Student: The target is a DUF952 domain-containing protein from Pseudomonadota.

Target sequence: MSKIVFKIVTVREWSKATIDGVYSGSADDRRDGFIHLSAQHQLPGTLEKHFKDKGDLVLIAFEASTLGPELKWEQSRGGDLFPHLYGNLSVSEAMWQRHLQNDENGIPRIEEEWFVC

Starting nanobody: QVQLQESGGGLVQAGGSLRLSCATSTHLSSIYAIAWFRQAPGKEREFVAVLVLSDGLTDYANSVKNRFTISRDNAKNTVYLQMNSLKPEDTAVYYCAANLLYTILKEREEYANWGQGTQVTVSS

Computed backbone of the complex, before any changes:
């Protein structure tokens, strides 16, 4: 299982979390009953499928061990295991935050140097 | 490196008003949030108000809600703290601070860039 997991959020949603100290999930997360996270290898697919042409996004990194037993790796319809958090994300436990900029096709771009270390 | 300079402090009678200014060395668009903290003699620096510059979200300490208003003037690279209905317990050195990192906004430890402070004294 990946040691680092990621959340893609809008700047506005994350700003509310930085005031509150916790992030309780997107509307989809709350509907599903857990916060959807991604492993590093899952980010390109998630960005293309769900975040194309979206502006003002932040990528937030978390160490999986700090999220505790409520972090579960569960199979999705594609058969891959995705990290699901049955709880809230604490803003103080975020390892780093990166503002995302879109490429020429409107897909938010990640940089390989962010994932070194 | 963001440099911050407070101004507008002074002596005021209880019930009066002051407006503090926090001038920044950079455009406000390069800063995530500006907060005001205050420190009374013998006490720890405590949160007063915060403004998230990208989307205009604000929050206030309970002790100052409905009396203080944080605002900005982007053309002047300045954030303001309007303080109304001042009380003697508002007496403190007021500091502005800048956060560049999308971190927790009410914790003084999350701010690396601070002004020098401006004294506010409220007489009874």
């Amino acid at each position: 299982m990946s040691k680092i997991v990621f959340k893609i959020v809008t700047v506005r949603e994350w700003s509310k979390a930085t005031i509150d100290g916790v992030y309780s999930g997107s509307a989809d997360d709350r509907r599903d009953g857990f916060i959807h996270l991604s492993a590093q290898h899952q980010l390109p697919g998630t960005l293309e499928k769900h975040f194309k042409d979206k502006g003002d996004l932040v990528l937030i990194a978390f160490e999986a061990s700090t999220l505790g037993p409520e972090l579960k790796w569960e199979q999705s319809r594609g058969g891959d295991l995705f990290p699901h958090l049955y709880g809230n994300l604490s803003v103080s436990e975020a390892m780093w935050q990166r503002h995302l900029q879109n490429d020429e096709n409107g897909i938010p771009r990640i940089e390989e140097e962010w994932f070194v270390c | 490196q963001v440099q911050l300079q407070e101004s507008g402090g002074g002596l005021v009678q209880a019930g009066g008003s002051l407006r503090l200014s926090c001038a920044t060395s950079t455009h406000l668009s390069s800063i995530y949030a500006i907060a005001w903290f205050r420190q009374a003699p013998g006490k720890e620096r405590e949160f007063v108000a915060v403004l998230v510059l990208s989307d205009g979200l604000t929050d206030y300490a309970n002790s100052v809600k409905n009396r203080f208003t944080i605002s900005r003037d982007n053309a002047k690279n300045t954030v303001y703290l309007q303080m109304n209905s001042l009380k003697p317990e508002d007496t403190a050195v007021y500091y502005c601070a800048a956060n560049l990192l999308y971190t927790i906004l009410k914790e003084r430890e999350e701010y690396a860039n601070w002004g020098q402070g401006t004294q506010v004294t409220v007489s009874s």

Tutor: Every structure and outcome here reflects a computed picture of the interface rather than a laboratory measurement.

Student: The first variant changes the binder's serine 54 to aspartate, aspartate 59 to glycine and leucine 105 to lysine. What happens?

Tutor: Ser54 grazes target Val11, Asp59 rests against target Ile19, and Leu105 lies against target Thr18, their backbones hydrogen bonded. Predicted binding is greatly reduced, so the starting design remains the incumbent, our best so far. No reliable pose emerges. Lysine may bring charge where a nonpolar side chain fits, though any of the three mutations could be responsible.

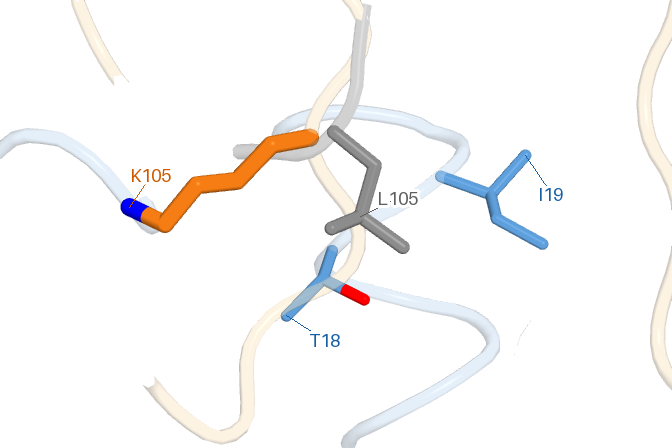
Leucine 105 to lysine is overlaid on the earlier pose, with the old side chain gray, the new one orange, and target Thr18 and Ile19 blue. Dashes in these pictures mark polar contacts in a single prediction; some don't hold up in repeat predictions, and the text doesn't count them.

Student: What about tyrosine 102 to lysine with isoleucine 104 to phenylalanine?

Tutor: Both sit in the binder's CDR3 loop. Tyr102 contacts target Trp14, Val58 and Gln97, with a backbone hydrogen bond to Trp14, while Ile104 meets target Gly21, Val91 and Ser92. This variant scores far below the incumbent. Its placement is uncertain, but lysine removes a ring from a largely nonpolar patch, and phenylalanine may be too bulky at 104.

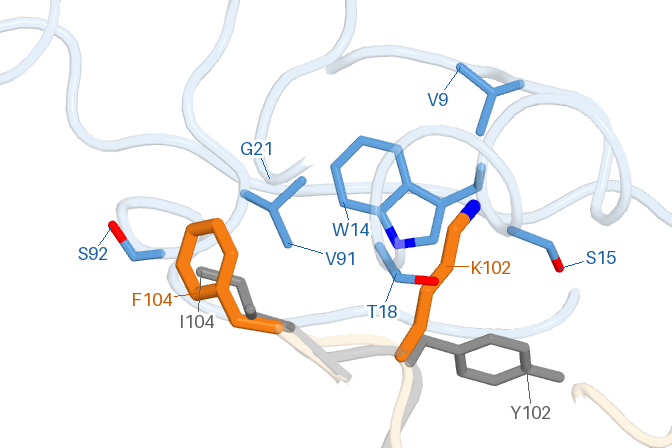
Tyrosine 102 to lysine and isoleucine 104 to phenylalanine are overlaid near target Trp14, Gly21 and Val91.

Student: And valine 52 to tyrosine, aspartate 59 to tryptophan and isoleucine 104 to methionine?

Tutor: In CDR2, Val52 touches target Ser15 and Asp59 target Ile19, while Ile104 sits by target Val91. The combination is computed to be strongly unfavorable, with no dependable pose. Two large aromatics might crowd the target helix.

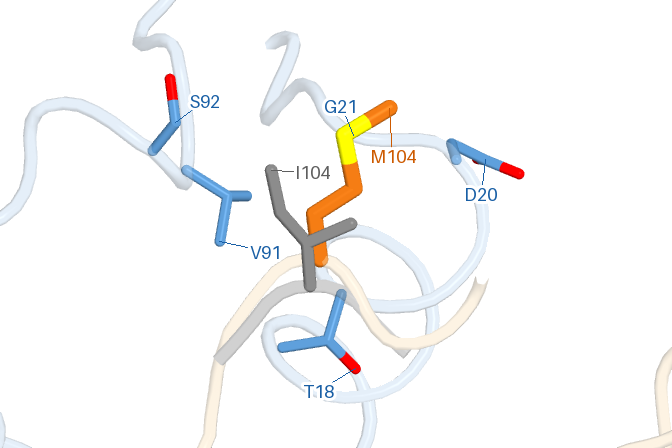
Isoleucine 104 to methionine is overlaid beside target Gly21, Val91 and Ser92.

Student: How does leucine 57 to valine fare with leucine 105 to glutamate?

Tutor: These leucines lean on target Ser15 and Thr18, respectively. The variant is predicted to bind much worse. Its contacts are unresolved, but valine shortens the reach of 57, and glutamate's charge could be costly to shield from water.

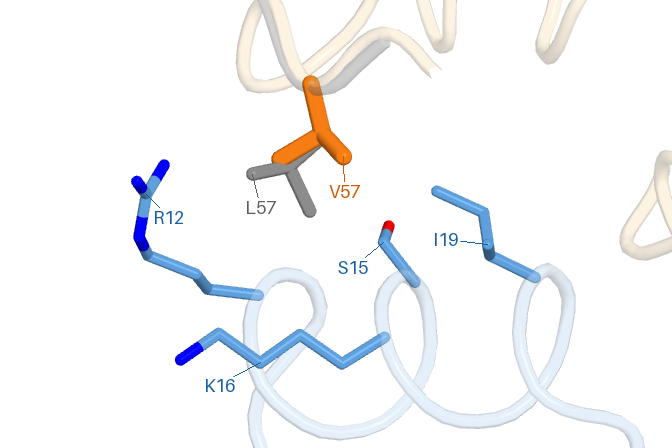
Leucine 57 to valine is overlaid near target Arg12, Ser15 and Lys16.

Student: Suppose we take valine 52 to glycine, aspartate 59 to serine and isoleucine 104 to leucine?

Tutor: The original residues meet the target at Ser15, Ile19 and the Val91 patch, respectively. Predicted binding is sharply reduced, and no clear arrangement emerges. Trimming two CDR2 side chains may remove support along the helix, but leucine's own effect cannot be separated.

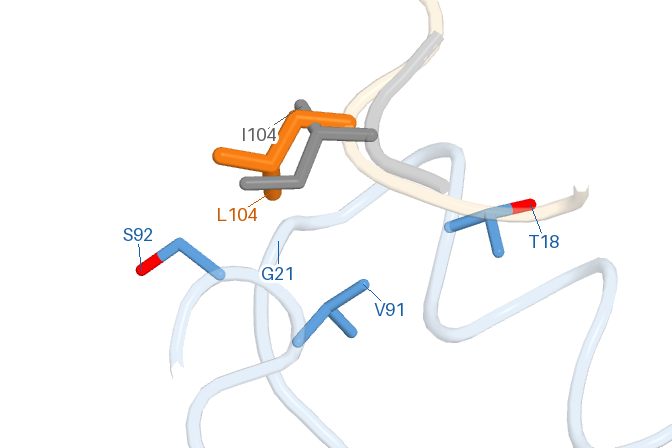
Isoleucine 104 to leucine is overlaid among target Gly21, Val91 and Ser92.

Student: What comes of tyrosine 32 to arginine and serine 54 to threonine?

Tutor: Tyr32, in CDR1, rests on target Ser15 and hydrogen bonds to both it and Thr18. Binder Ser54 only brushes target Val11. The pair is predicted to be very harmful. There is no trustworthy pose, though arginine plausibly cannot reproduce a hydroxyl held in place by a rigid ring.

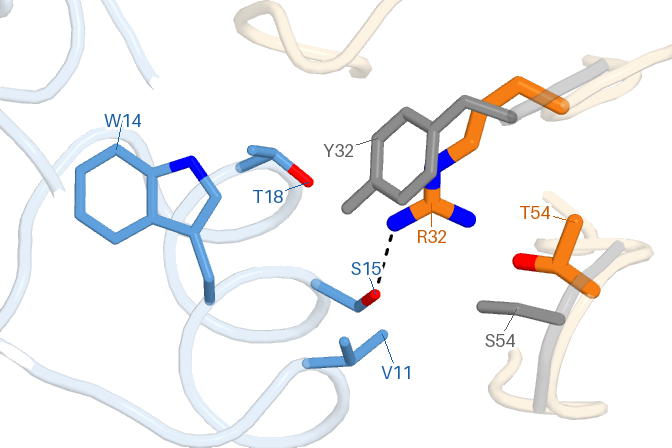
Tyrosine 32 to arginine and serine 54 to threonine appear with target Val11, Ser15 and Thr18.

Student: And tyrosine 32 to lysine, leucine 57 to phenylalanine and aspartate 59 to serine?

Tutor: Tyr32 and Leu57 both touch target Ser15, and Asp59 touches target Ile19. This set scores far below the incumbent and cannot be placed reliably. Losing tyrosine's hydrogen bonds is again a possible cause.

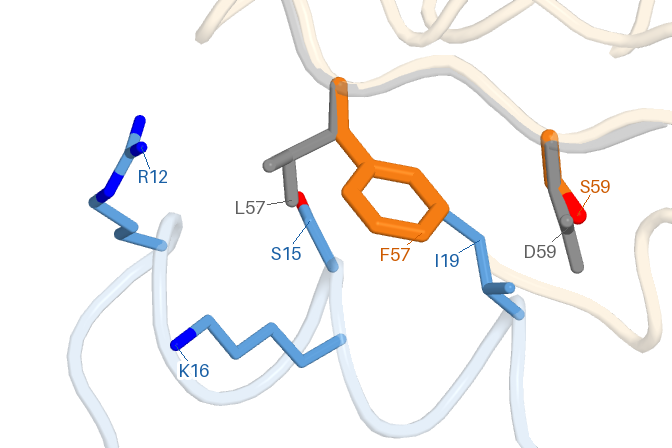
Leucine 57 to phenylalanine and aspartate 59 to serine are overlaid near target Ser15 and Ile19.

Student: What about aspartate 59 to glycine with leucine 105 to tyrosine?

Tutor: The old side chains cover neighboring target residues, Ile19 and Thr18. The result is computed to be highly unfavorable, leaving the pose in doubt. Glycine may give up useful packing, or tyrosine's bulk may disturb the backbone hydrogen bond at 105.

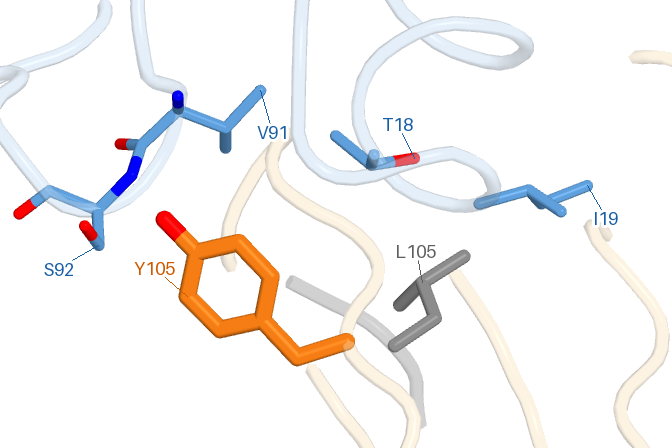
Leucine 105 to tyrosine is overlaid beside target Thr18 and Ile19.

Student: How about leucine 57 to isoleucine and tyrosine 102 to phenylalanine?

Tutor: Leu57 meets target Ser15, and Tyr102 lies against target Trp14, Val58 and Gln97. Predicted binding is greatly reduced. No dependable contacts are available to explain it. Either branching nearer the backbone at 57 or the missing hydroxyl at 102 could matter.

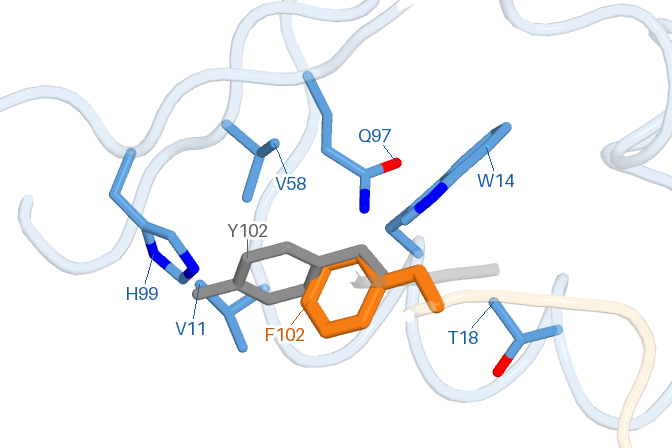
Tyrosine 102 to phenylalanine appears among target Trp14, Val58 and Gln97.

Student: What do valine 52 to methionine and threonine 103 to asparagine do?

Tutor: Val52 sits against target Ser15, while Thr103 skims target Thr18, Val91 and Gln97. The variant is predicted to bind far worse, with no settled pose. Both mutations remove beta branching, which might help shape these loops.

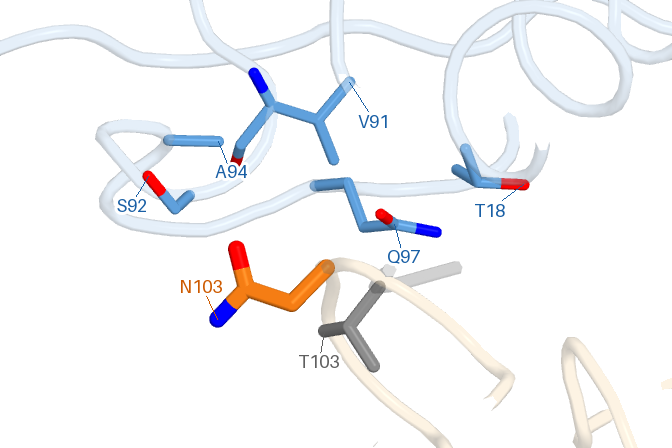
Threonine 103 to asparagine appears near target Thr18, Val91 and Gln97.

Student: And tyrosine 32 to histidine, valine 52 to proline and isoleucine 104 to valine?

Tutor: Tyr32 and Val52 share target Ser15, and Ile104 reaches the target's Val91 patch. Together these mutations are predicted to be very harmful. The geometry is uncertain, but histidine and valine may fall short of their partners, and proline could distort CDR2.

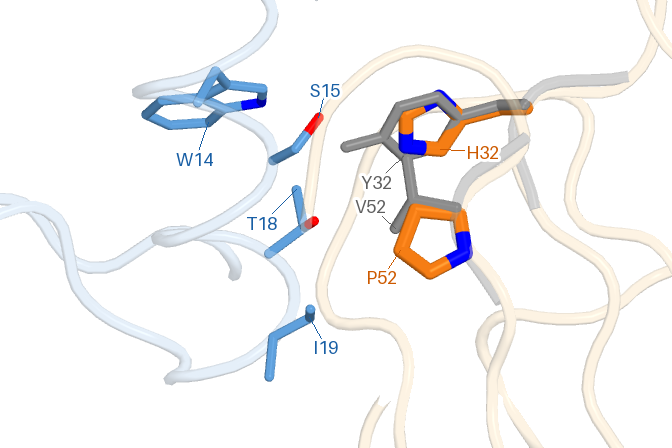
Tyrosine 32 to histidine and valine 52 to proline are overlaid near target Ser15 and Thr18.

Student: What about aspartate 55 to glutamate with alanine 112 to histidine?

Tutor: Asp55, in CDR2, hydrogen bonds to target Ser15, while Ala112, in CDR3, has no lasting contact. Predicted binding is greatly improved, and this variant becomes the incumbent. Glu55 trades the Ser15 bond for packing against target Val11 and Arg12, plus a salt bridge and a backbone hydrogen bond with Arg12. Binder Val52 also gains contact with target Ile19. The extra methylene probably lets the carboxylate reach arginine's positive charge. His112 makes no steady contact, although an indirect contribution remains possible.

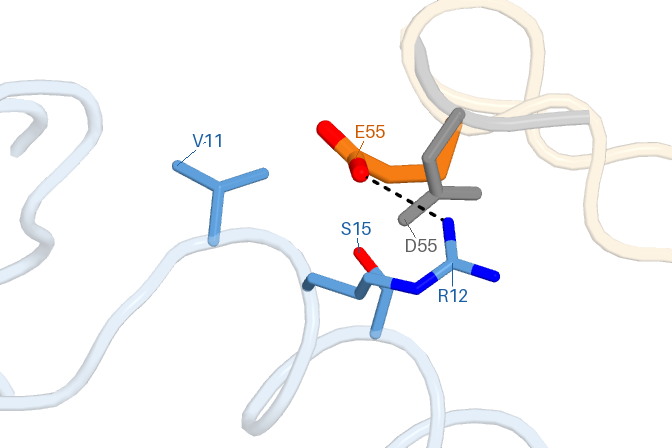
Aspartate 55 to glutamate appears with target Val11, Arg12 and Ser15.

Student: From there, what of glutamate 55 to aspartate, tyrosine 102 to arginine and leucine 105 to isoleucine?

Tutor: Glu55 pairs with target Arg12, Tyr102 rests on target Trp14, and Leu105 holds target Thr18. The variant scores far below the new incumbent and lacks a credible pose. Shortening 55 probably forfeits the salt bridge, while arginine puts charge where an aromatic ring sat.

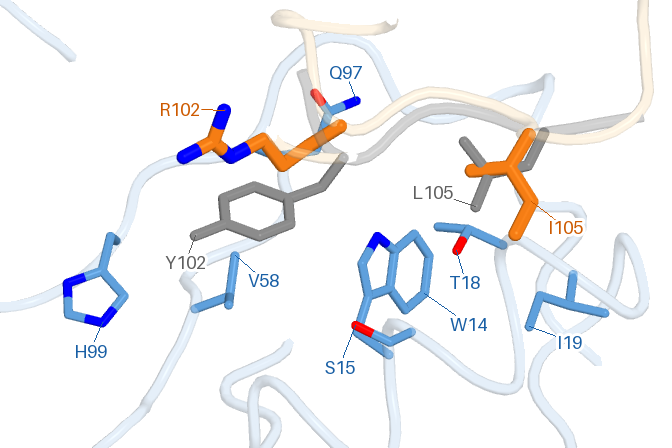
Tyrosine 102 to arginine and leucine 105 to isoleucine are overlaid near target Trp14, Thr18 and Val58.

Student: And glutamate 55 to methionine with lysine 106 to isoleucine?

Tutor: Glu55 engages target Val11 and Arg12, whereas Lys106 now only grazes target Ile19. This pair is computed to be strongly unfavorable, with unresolved contacts. Methionine offers length without charge, suggesting that reach alone is insufficient, though losing Lys106 may also hurt.

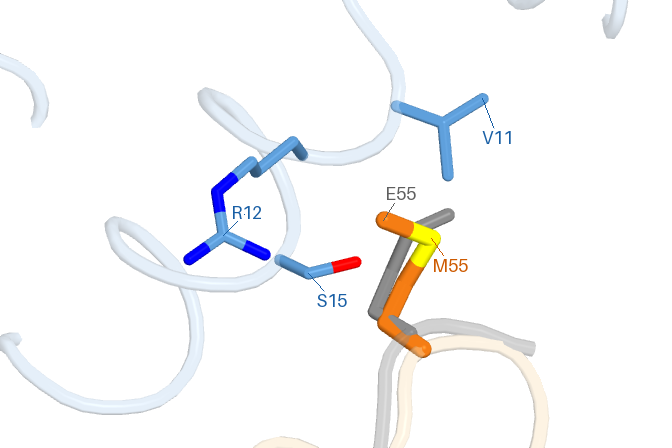
Glutamate 55 to methionine appears beside target Val11 and Arg12.

Student: What happens with leucine 53 to isoleucine, leucine 101 to glycine and tyrosine 102 to phenylalanine?

Tutor: Neither leucine touches the target consistently. Tyr102 has its backbone hydrogen bond to target Trp14 and lies against Trp14, Val58 and Gln97. The variant is predicted to bind better, so all three mutations are kept. Phe102 loses the hydrogen bond but retains that packing and adds target Val11, Thr18 and His99. Binder Leu105 and Lys106 settle against target Ile19, while binder Asp59 comes near the similarly charged target Asp20.

Phenylalanine also appeared in a much poorer variant, alongside isoleucine 57, so context seems to matter. Perhaps flexible Gly101 lets the ring seat more fully, or the mutation at 57 caused the earlier loss.

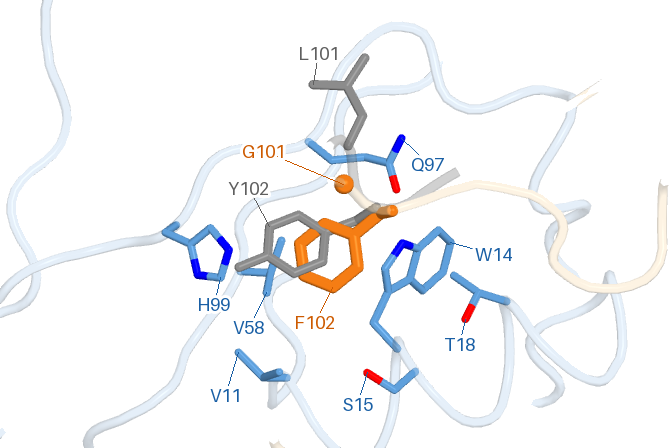
Tyrosine 102 to phenylalanine and leucine 101 to glycine appear with target Val11, Trp14, Val58 and His99.

Student: How about threonine 103 to serine, leucine 105 to alanine and lysine 106 to threonine?

Tutor: Thr103 brushes target Thr18 and Val91, Leu105 covers target Thr18 and Ile19, and Lys106 also meets Ile19. Predicted binding is severely reduced, and the placement is unclear. All three side chains shrink, probably removing packing, even though alanine could in principle keep the backbone hydrogen bond.

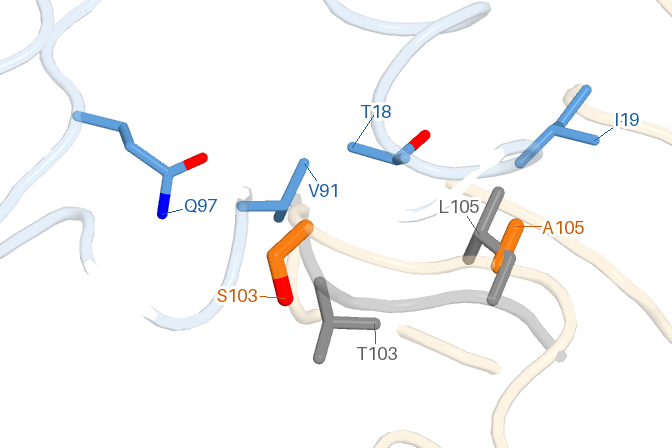
Leucine 105 to alanine and threonine 103 to serine are overlaid near target Thr18, Ile19 and Val91.

Student: And leucine 57 to asparagine with threonine 103 to valine?

Tutor: Leu57 now spans target Arg12, Ser15 and Lys16, while Thr103 lightly touches target Thr18 and Val91. The pair is predicted to be very harmful, with no convincing pose. Polar asparagine may suit the hydrocarbon stems of arginine and lysine less well than leucine does.

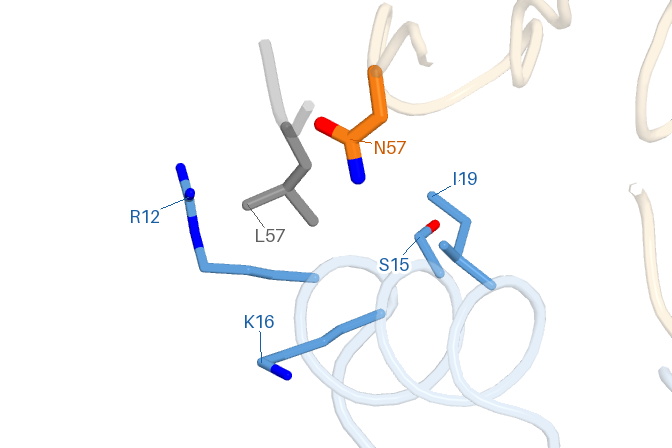
Leucine 57 to asparagine appears beside target Arg12, Ser15 and Lys16.

Student: What about asparagine 99 to valine and isoleucine 104 to leucine?

Tutor: Binder Asn99 has no stable contact, and Ile104 now touches target Val91 and Ser92. This variant scores above the incumbent and replaces it. Leu104 keeps both contacts and regains target Gly21, while Leu105 loses target Ile19. Leucine's shape may fit this patch better, although it did not rescue the earlier variant with glycine 52 and serine 59. Val99 has no steady contact but might influence the loop, so neither mutation earns sole credit.

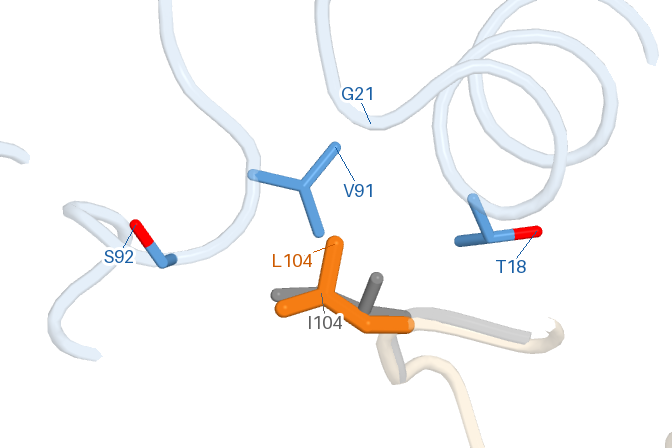
Isoleucine 104 to leucine appears with target Gly21, Val91 and Ser92.

Student: Which design is best overall?

Tutor: That last variant, which has a confidently modelled interface and is predicted to bind far better than the start. It carries Ile53, Glu55, Val99, Gly101, Phe102, Leu104 and His112.

Final sequence: QVQLQESGGGLVQAGGSLRLSCATSTHLSSIYAIAWFRQAPGKEREFVAVLVISEGLTDYANSVKNRFTISRDNAKNTVYLQMNSLKPEDTAVYYCAAVLGFTLLKEREEYHNWGQGTQVTVSS

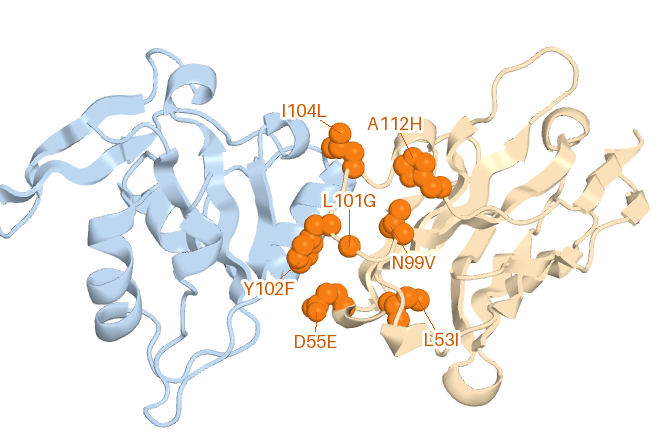
The final complex shows the target in pale blue and the binder in pale orange, with side chains that differ from the start as orange spheres.

Student: So what does this target want from a binder?

Tutor: The predictions favor close coverage of the target helix from Val11 to Ile19. On the binder, that means tyrosine at 32 to hydrogen bond with target Ser15 and Thr18, glutamate at 55 to reach target Arg12, and leucine at 57 along the helix. Compact Val52 and Asp59 cover target Ile19.

In CDR3, they favor an aromatic ring at 102 against target Trp14 and Val58, here phenylalanine beside Gly101. Leucine at 104 fits target Gly21, Val91 and Ser92, and leucine at 105 covers target Thr18 while their backbones hydrogen bond.

They disfavor variants that put charge at 102 or 105, replace Tyr32, remove the charge at 55, or markedly shrink or enlarge the packing residues. Because every mutation came with others, these preferences are inferences from combinations.